# Fitting a minibinder to a CHC2 zinc finger

How can a small protein cover exposed hydrophobic side chains when arginines and lysines lie right beside them? That is the problem posed by a patch of strands and loops on our target, a zinc finger CHC2-type domain-containing protein from Mucilaginibacter. Nonpolar groups gain from leaving water, while charged groups pay for it unless they find a partner.

Target sequence: MISPDFKTLHAQVQQKAPIVSIISSYLSLQPSRRGMRGNCPFHTDQTNSLMVSAEKNIFKCFGCGEEGGPAEFISRIGNIPIEQSIELLAGRLNITQNA

Starting binder, 79 residues: GENSELSAKELLRKLRKIAKKVAKKYPGVDPETIVSQFRSLMKLGFEMDEDMVIDILEILVGQELEEEIVEEIAEELEN

Folding the sequences together gives this model.
């Protein structure tokens, strides 16, 4: 059995894991003109500094600088290593290597 | 290609003009910080249309932009 390359698995998770749905399970998101916004959970935020883009499947907080895709969000919010977050998301999405 | 690079340069020029206008009207925001954020998002592949530009500016200034400023942004991006 050969484990998948985490770089490849990360790319698949980045493509397929829907970031708006993932983030919405942790915090409220409101529509903005071009995307979604919410209070960033990674610093004290009362001004909806977190931008979430379904189109690019990424988030960015303009208050604290945290940014990334679904795996990065899960790693940060769960305080777990990035490899573990990639595995969790891949499992939810049934992403497996052909081996 | 060549048209994509020219369009990006033209867009950045427009975004720099917009950043300067906004920084004059909303003190406490540095125009170079605004331009840096626009450049970063363009590098990530975001389309800097009117709605995206307004969203980002409102986050950076910490308040909703006045309607007059929104109209000026729209005009600049059209030219």

All effects here are computational: structures and outcomes alike are predicted, not measured. Each trial alters the incumbent, the best design so far, and is judged against it. Target residues are always labelled as such; all others belong to the binder.

## Trial 1

Q: Is binding predicted to improve with methionine in place of Leu44, phenylalanine in place of Asp51 and alanine in place of Glu58? Leu44 touches target Ile58. Asp51 lies against target Arg33 and Arg34, forming a salt bridge with the former. Glu58 has no steady partner.

A: No, it is predicted to be far worse, and no reliable pose emerges. Losing the salt bridge may contribute, but the substitutions cannot be separated.

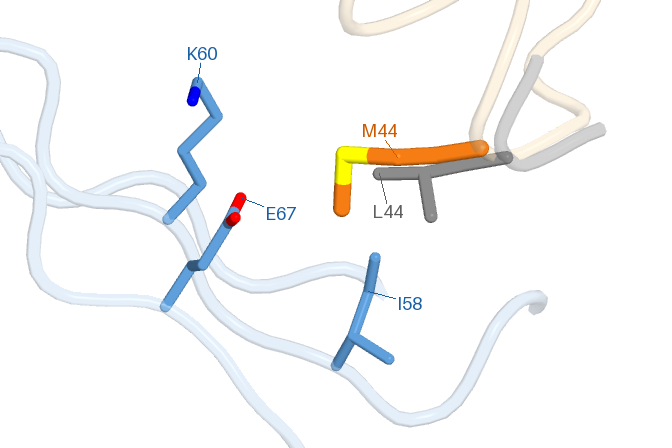
Methionine in place of Leu44 near target Ile58, Lys60 and Glu67, with the old side chain gray, the new orange and target residues blue. Here and below, any dashes link polar atoms that lie close in one sampled model; the description keeps to bonds found in a majority of the models.

## Trial 2

Q: Might glutamine in place of Leu41, leucine in place of Gly45 and tyrosine in place of Leu60 be expected to weaken binding? Both original leucines touch target Phe62, and Leu41 also meets target Lys60. Gly45 makes a backbone hydrogen bond to target Lys56.

A: Yes, much poorer binding is expected. The binder's placement becomes uncertain. Polar groups may spoil the hydrophobic packing, or the loop may need glycine's flexibility.

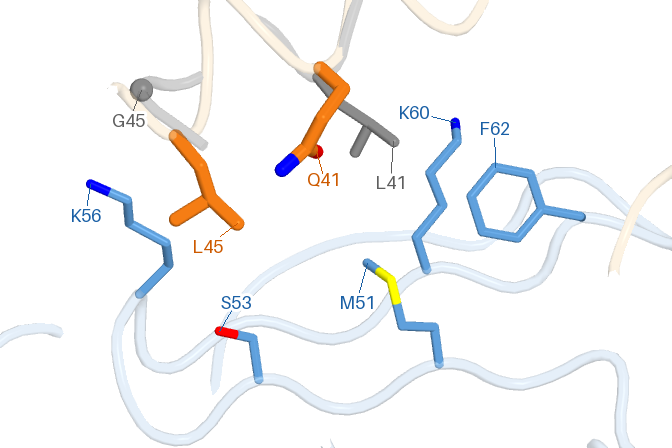
Glutamine in place of Leu41 and leucine in place of Gly45, overlaid on the earlier pose near target Lys56, Lys60 and Phe62.

## Trial 3

Q: Suppose phenylalanine goes in place of Met52, which rests against target Arg34 from helix 3. Would that be an upgrade?

A: Yes, a predicted upgrade, and this variant becomes the incumbent. Phe52 keeps that contact and also reaches target Met51, so its broad ring plausibly fills the space between them better.

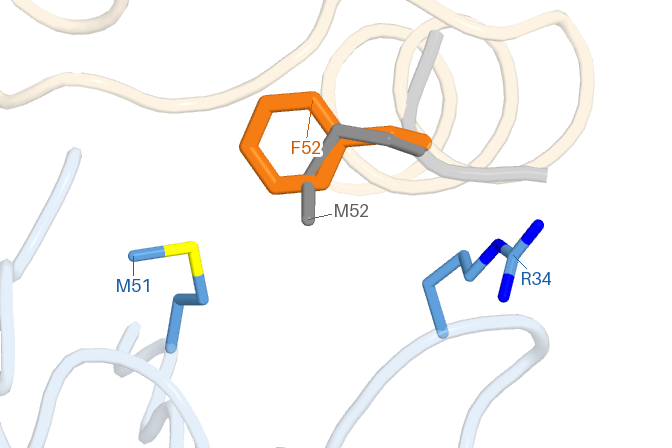
Phenylalanine in place of Met52, with target Arg34 and Met51.

## Trial 4

Q: Does leucine in place of Ser40, a helix 2 residue that only grazes target Lys60, leave predicted binding unchanged?

A: No, predicted binding goes down. Leu40 finds no lasting contact, so it may add greasy surface with nothing to cover it.

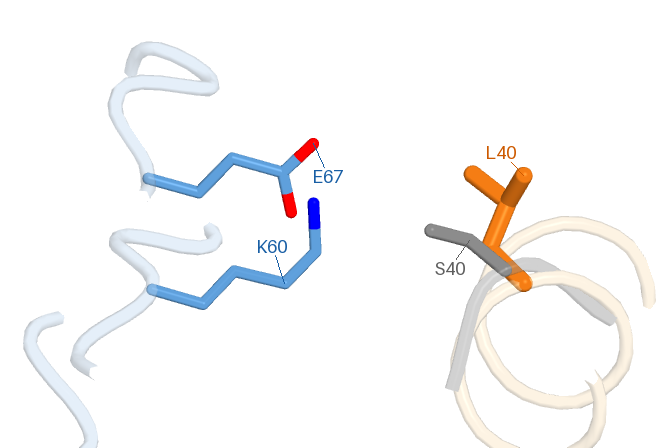
Leucine in place of Ser40, with target Lys60 and Glu67.

## Trial 5

Q: Is binding predicted to improve with glutamine in place of Phe52, whose ring meets target Arg34 and Met51?

A: No, it is predicted to be about the same, so Phe52 stays. Gln52 touches only target Arg34. Meanwhile Leu41 gains contact with target Met51 and Lys60, and Glu47 gains a salt bridge to target Arg34, which may compensate for the missing ring.

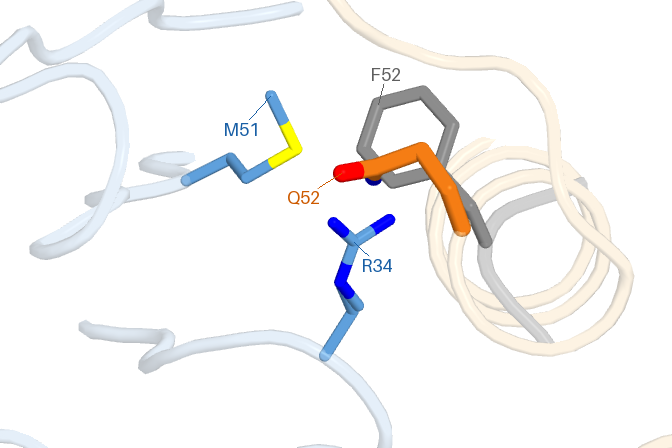
Glutamine in place of Phe52, with target Arg34 and Met51.

## Trial 6

Q: Might glutamate in place of Asp51, which lies against target Arg33 and Arg34, be expected to weaken binding?

A: No; predicted binding is similar, and Asp51 is retained. Glu51 touches the same arginines, and Glu58 gains a salt bridge to target Arg33. The position seems to have room for a longer acid.

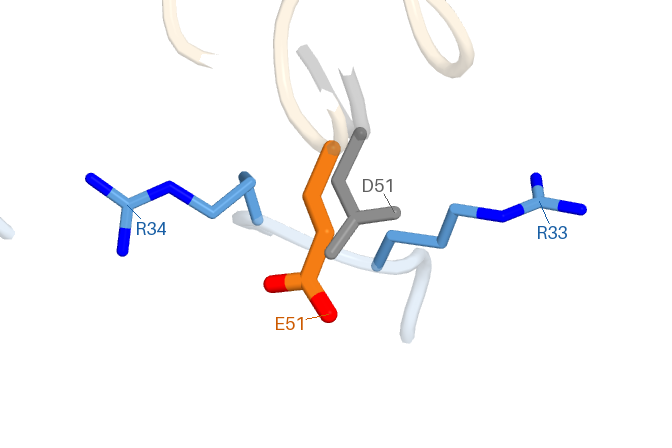
Glutamate in place of Asp51, with target Arg33 and Arg34.

## Trial 7

Q: Suppose helix 3 takes tyrosine in place of Asp51, aspartate in place of Ile54 and tryptophan in place of Ile59. Asp51 touches target Arg33 and Arg34, Ile54 meets target Arg33, and Ile59 sits against target Arg37, Ser49 and Phe62. Would that be an upgrade?

A: No, a large predicted downgrade, with no dependable model of the complex. Tryptophan may be too bulky, and tyrosine removes a charge beside the arginines, but neither is tested alone.

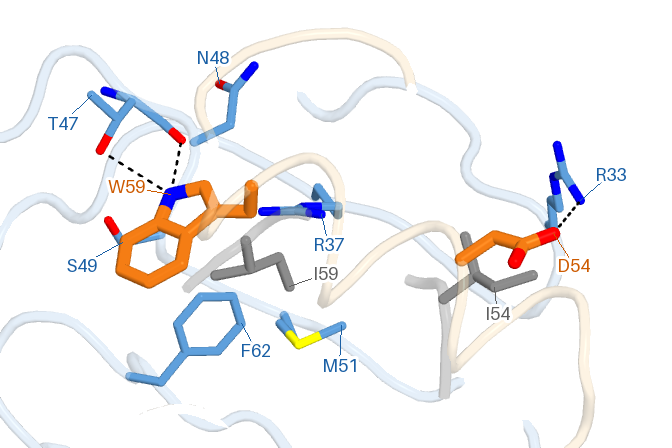
Tryptophan in place of Ile59 and aspartate in place of Ile54, with target Arg33, Arg37, Ser49 and Phe62.

## Trial 8

Q: Is predicted binding unchanged by aspartate in place of Phe52, tryptophan in place of Ile56 and glutamine in place of Glu58? Phe52 touches target Arg34 and Met51, Ile56 meets target Phe62, and Glu58 brushes target Arg33 and Arg37.

A: No, predicted binding falls steeply, and the pose is unresolved. A short acid at 52 could lose packing, while a large ring at 56 could crowd the interface.

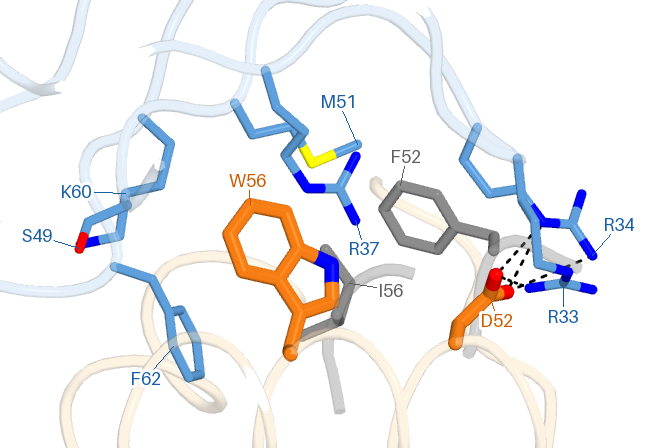
Tryptophan in place of Ile56 and aspartate in place of Phe52, with target Arg34, Met51 and Phe62.

## Trial 9

Q: Is binding predicted to improve with phenylalanine in place of Leu41, arginine in place of Phe46 and valine in place of Asp51? Leu41 touches target Phe62, and Asp51 meets target Arg33 and Arg34. Phe46, in a loop, nestles among target Met51, Ser53, Lys56 and Ile58.

A: No, the prediction is far worse, without a trustworthy pose. Adding a positive charge and removing a negative one probably suits this basic surface poorly.

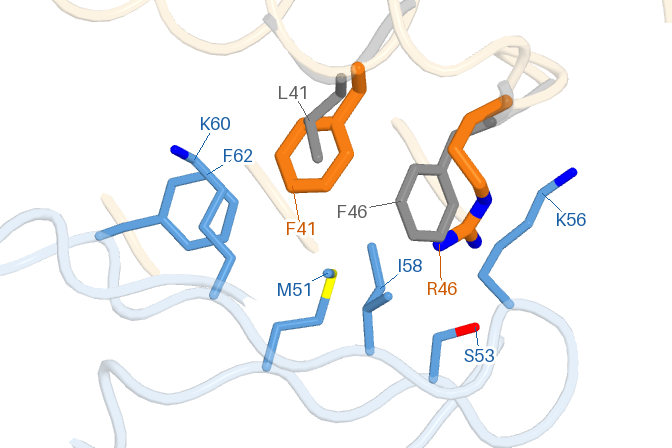
Arginine in place of Phe46 and phenylalanine in place of Leu41, overlaid on the earlier pose near target Met51, Lys56, Ile58 and Phe62.

## Trial 10

Q: Might glutamine in place of Asp49, glutamate in place of Asp55 and leucine in place of Ile59 be expected to weaken binding? Asp49 forms a salt bridge with target Arg34. Asp55 hydrogen-bonds to target Ser32 and the backbone of target Arg33 and Arg34. Ile59 touches target Arg37, Ser49 and Phe62.

A: Yes, much poorer binding is expected. Gln49 trades the salt bridge for a hydrogen bond, and Glu55 keeps its bond to target Ser32 but loses those to the backbone. Leu59 loses target Ser49, and Asp51 no longer rests on target Arg33. Conservative substitutions can apparently add up to a poor fit where geometry is precise.

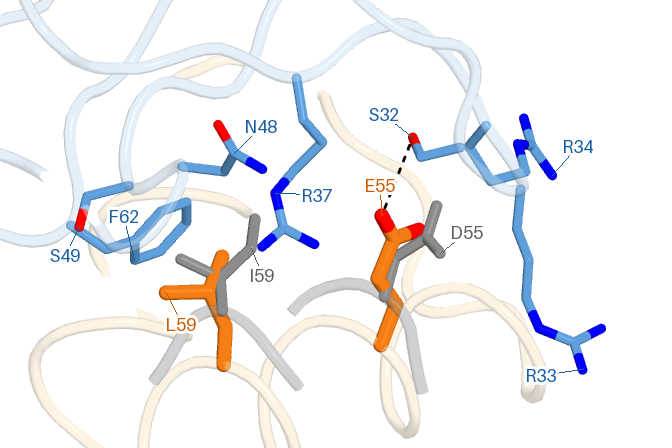
Glutamate in place of Asp55 and leucine in place of Ile59, with target Ser32, Arg33, Arg34, Arg37 and Phe62.

## Trial 11

Q: Suppose the binder has glutamate in place of Phe46, lysine in place of Phe52 and methionine in place of Ile56. Phe46 covers target Met51, Ser53, Lys56 and Ile58; Phe52 touches target Arg34 and Met51; Ile56 meets target Phe62. Would that be an upgrade?

A: No, a large predicted downgrade. Glu46 hydrogen-bonds to target Ser53 but loses target Met51. Lys52 and Met56 keep the old partners, and Lys52 adds a hydrogen bond to the backbone of target Arg34. The new bonds may not repay the cost of partly burying charges.

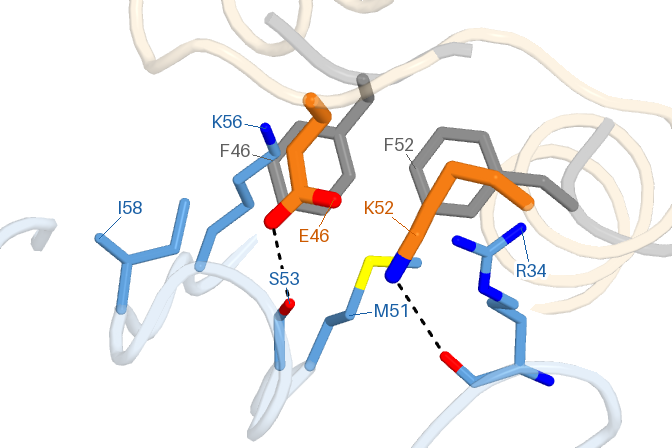
Glutamate in place of Phe46 and lysine in place of Phe52, with target Arg34, Met51 and Ser53.

## Trial 12

Q: Is predicted binding unchanged by tyrosine in place of Asp51, aspartate in place of Ile54 and threonine in place of Ile59? Asp51 and Ile54 share target Arg33, Asp51 also meets target Arg34, and Ile59 touches target Arg37, Ser49 and Phe62.

A: No, predicted binding drops sharply, leaving no clear pose. Tryptophan at 59, used in trial 7, is thus not required for such a loss. The shared substitutions are suspects, though threonine may also fit poorly.

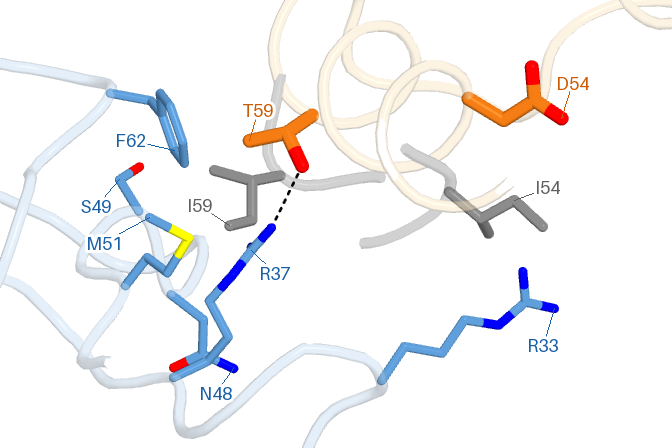
Threonine in place of Ile59 and aspartate in place of Ile54, with target Arg33, Arg37, Ser49 and Phe62.

## Trial 13

Q: Is binding predicted to improve with phenylalanine in place of Leu44, lysine in place of Phe52 and tyrosine in place of Leu60? Leu44 touches target Ile58, Phe52 meets target Arg34 and Met51, and Leu60 rests on target Phe62.

A: No, it is predicted to be far worse, and the binder cannot be placed reliably. Larger rings may crowd the interface, or lysine may be repelled by the nearby arginine.

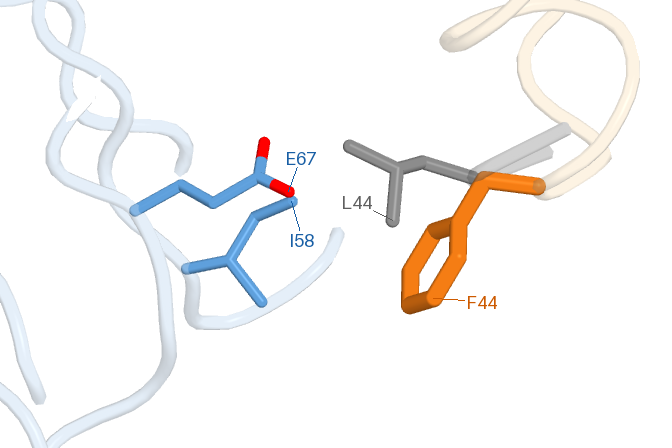
Phenylalanine in place of Leu44, overlaid on the earlier pose near target Ile58 and Glu67.

## Trial 14

Q: Might arginine in place of Gln37, proline in place of Leu44 and alanine in place of Leu60 be expected to weaken binding? Gln37 and Leu60 touch target Phe62, while Leu44 meets target Ile58.

A: Yes, much poorer binding is expected, with no settled pose. Proline could disrupt helix 2, alanine offers less packing surface, and arginine adds charge near a basic site; any might contribute.

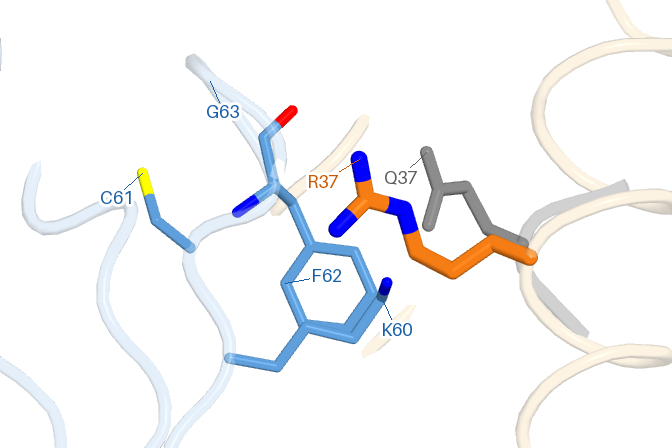
Arginine in place of Gln37, overlaid on the earlier pose near target Lys60 and Phe62.

## Trial 15

Q: Suppose aspartate goes in place of Phe46, the ring among target Met51, Ser53, Lys56 and Ile58. Would that be an upgrade?

A: No, a large predicted downgrade. This substitution alone leaves the pose uncertain. A short acid presumably cannot cover the hydrophobic patch, even with a target lysine nearby.

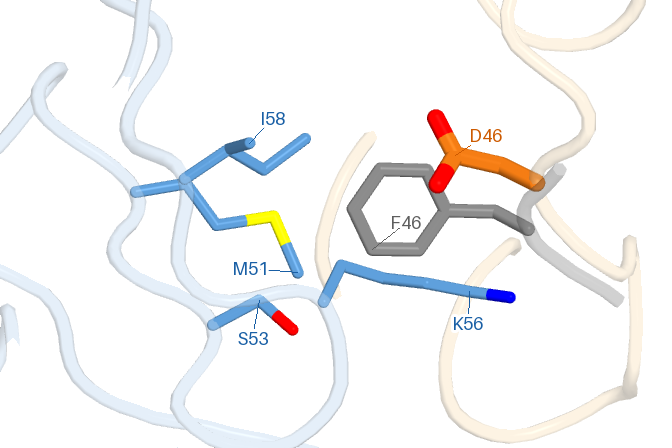
Aspartate in place of Phe46, with target Met51, Ser53, Lys56 and Ile58.

## Trial 16

Q: Does asparagine in place of Phe52, which touches target Arg34 and Met51, leave predicted binding unchanged?

A: No, predicted binding goes far down, and no convincing pose remains. Glutamine, just one carbon longer, is tolerated, so reach may matter here. Length cannot be everything, since methionine trails phenylalanine, and the contacts leave the gap between the amides unexplained.

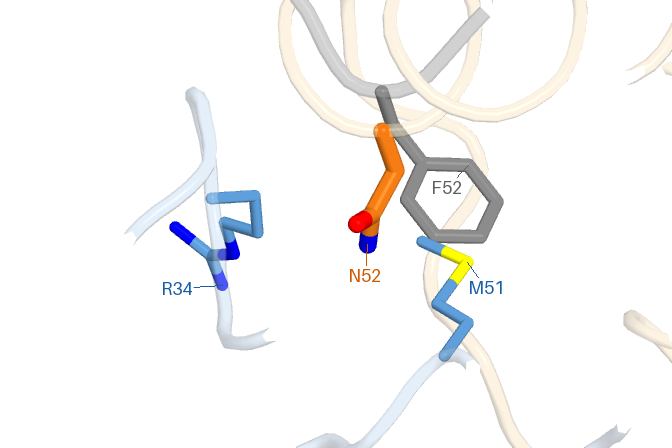
Asparagine in place of Phe52, with target Arg34 and Met51.

## Trial 17

Q: Is binding predicted to improve with glutamine in place of Glu10, aspartate in place of Glu58 and isoleucine in place of Val70? Glu10, in helix 1, has no steady target contact. Glu58 skims target Arg33 and Arg37, and Val70, in helix 4, grazes target Arg33.

A: Yes, it is predicted to be better, and all three substitutions join Phe52 in the new incumbent. Gln10 still has no steady partner, Asp58 brushes target Arg37, and Ile70 brushes target Arg33. Asp51 gains a salt bridge to target Arg33, suggesting an indirect benefit that cannot be assigned to one substitution.

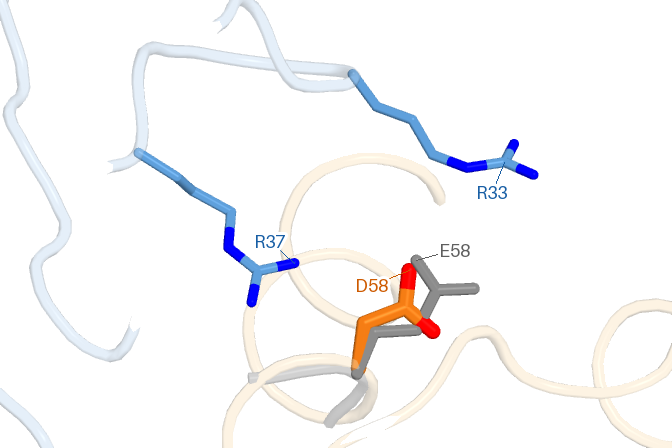
Aspartate in place of Glu58, with target Arg33 and Arg37.

## Trial 18

Q: Might leucine in place of Asn3, arginine in place of Lys43 and methionine in place of Phe46 be expected to weaken binding? Of these, only Phe46 has steady contacts, with target Met51, Ser53, Lys56 and Ile58.

A: Yes, poorer binding is expected. Leu3 and Arg43 find no steady partners, Met46 misses target Met51, and Asp49 loses its packing against target Arg34. The missing ring is a plausible cause.

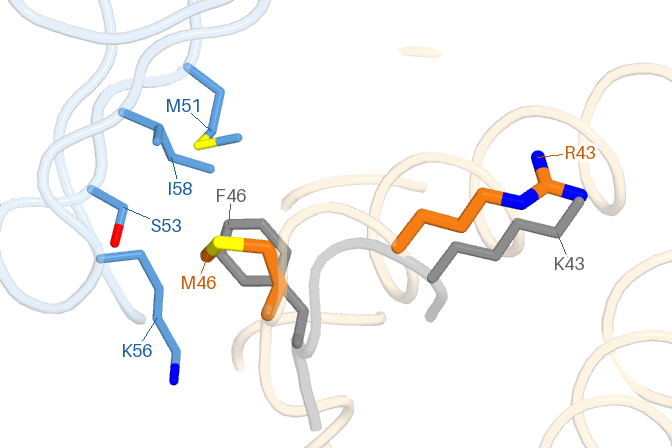
Methionine in place of Phe46 and arginine in place of Lys43, with target Met51, Ser53, Lys56 and Ile58.

## Trial 19

Q: Suppose methionine in place of Phe46 is the only substitution, at that same patch of target Met51, Ser53, Lys56 and Ile58. Would that be an upgrade?

A: No, a predicted downgrade. Met46 touches only target Ser53 and Lys56, although Leu44 picks up target Ile58. This substitution suffices for a loss, suggesting that the ring's shape matters as well as its hydrophobicity.

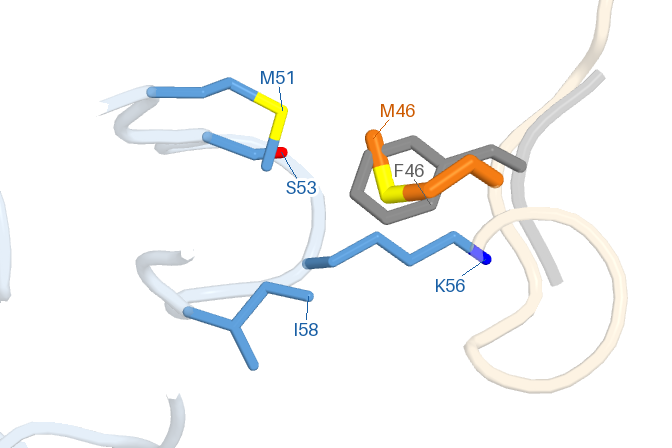
Methionine in place of Phe46, with target Met51, Ser53, Lys56 and Ile58.

## What this target wants

The best design is the incumbent from trial 17, carrying Gln10, Phe52, Asp58 and Ile70. It is predicted to bind far better than the start, with a confidently modelled interface.

Final sequence: GENSELSAKQLLRKLRKIAKKVAKKYPGVDPETIVSQFRSLMKLGFEMDEDFVIDILDILVGQELEEEIIEEIAEELEN

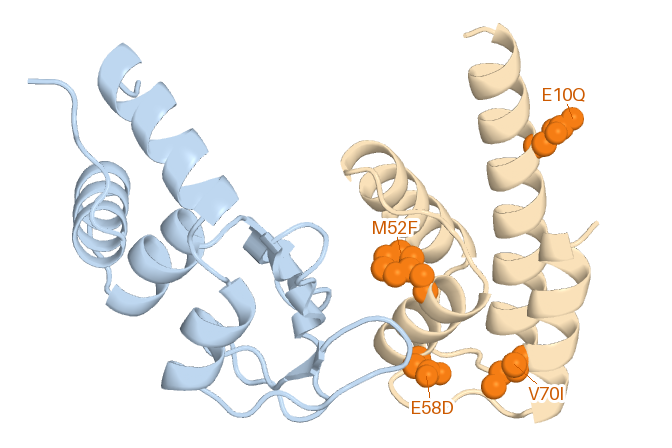
The whole final complex, with the target pale blue, the binder pale orange and side chains that differ from the start as orange spheres.

The predictions favor phenylalanine at 46, covering target Met51 and Ile58, and phenylalanine at 52, spanning target Arg34 and Met51, though glutamine serves about as well at 52. They also favor keeping Gln37, Leu41, Ile56, Ile59 and Leu60 around target Phe62, Gly45 beside target Lys56, and Ile54 against target Arg33, although these positions are tested only in combinations.

At the target's Ser32 to Arg34 loop, the favored design presents acids: Asp49 and Asp51 for salt bridges, with glutamate tolerated at 51, and Asp55 for hydrogen bonds to the backbone. The predictions disfavor aspartate or methionine at 46, asparagine at 52 and leucine at 40, as well as every tested combination that replaces several steady contact residues at once.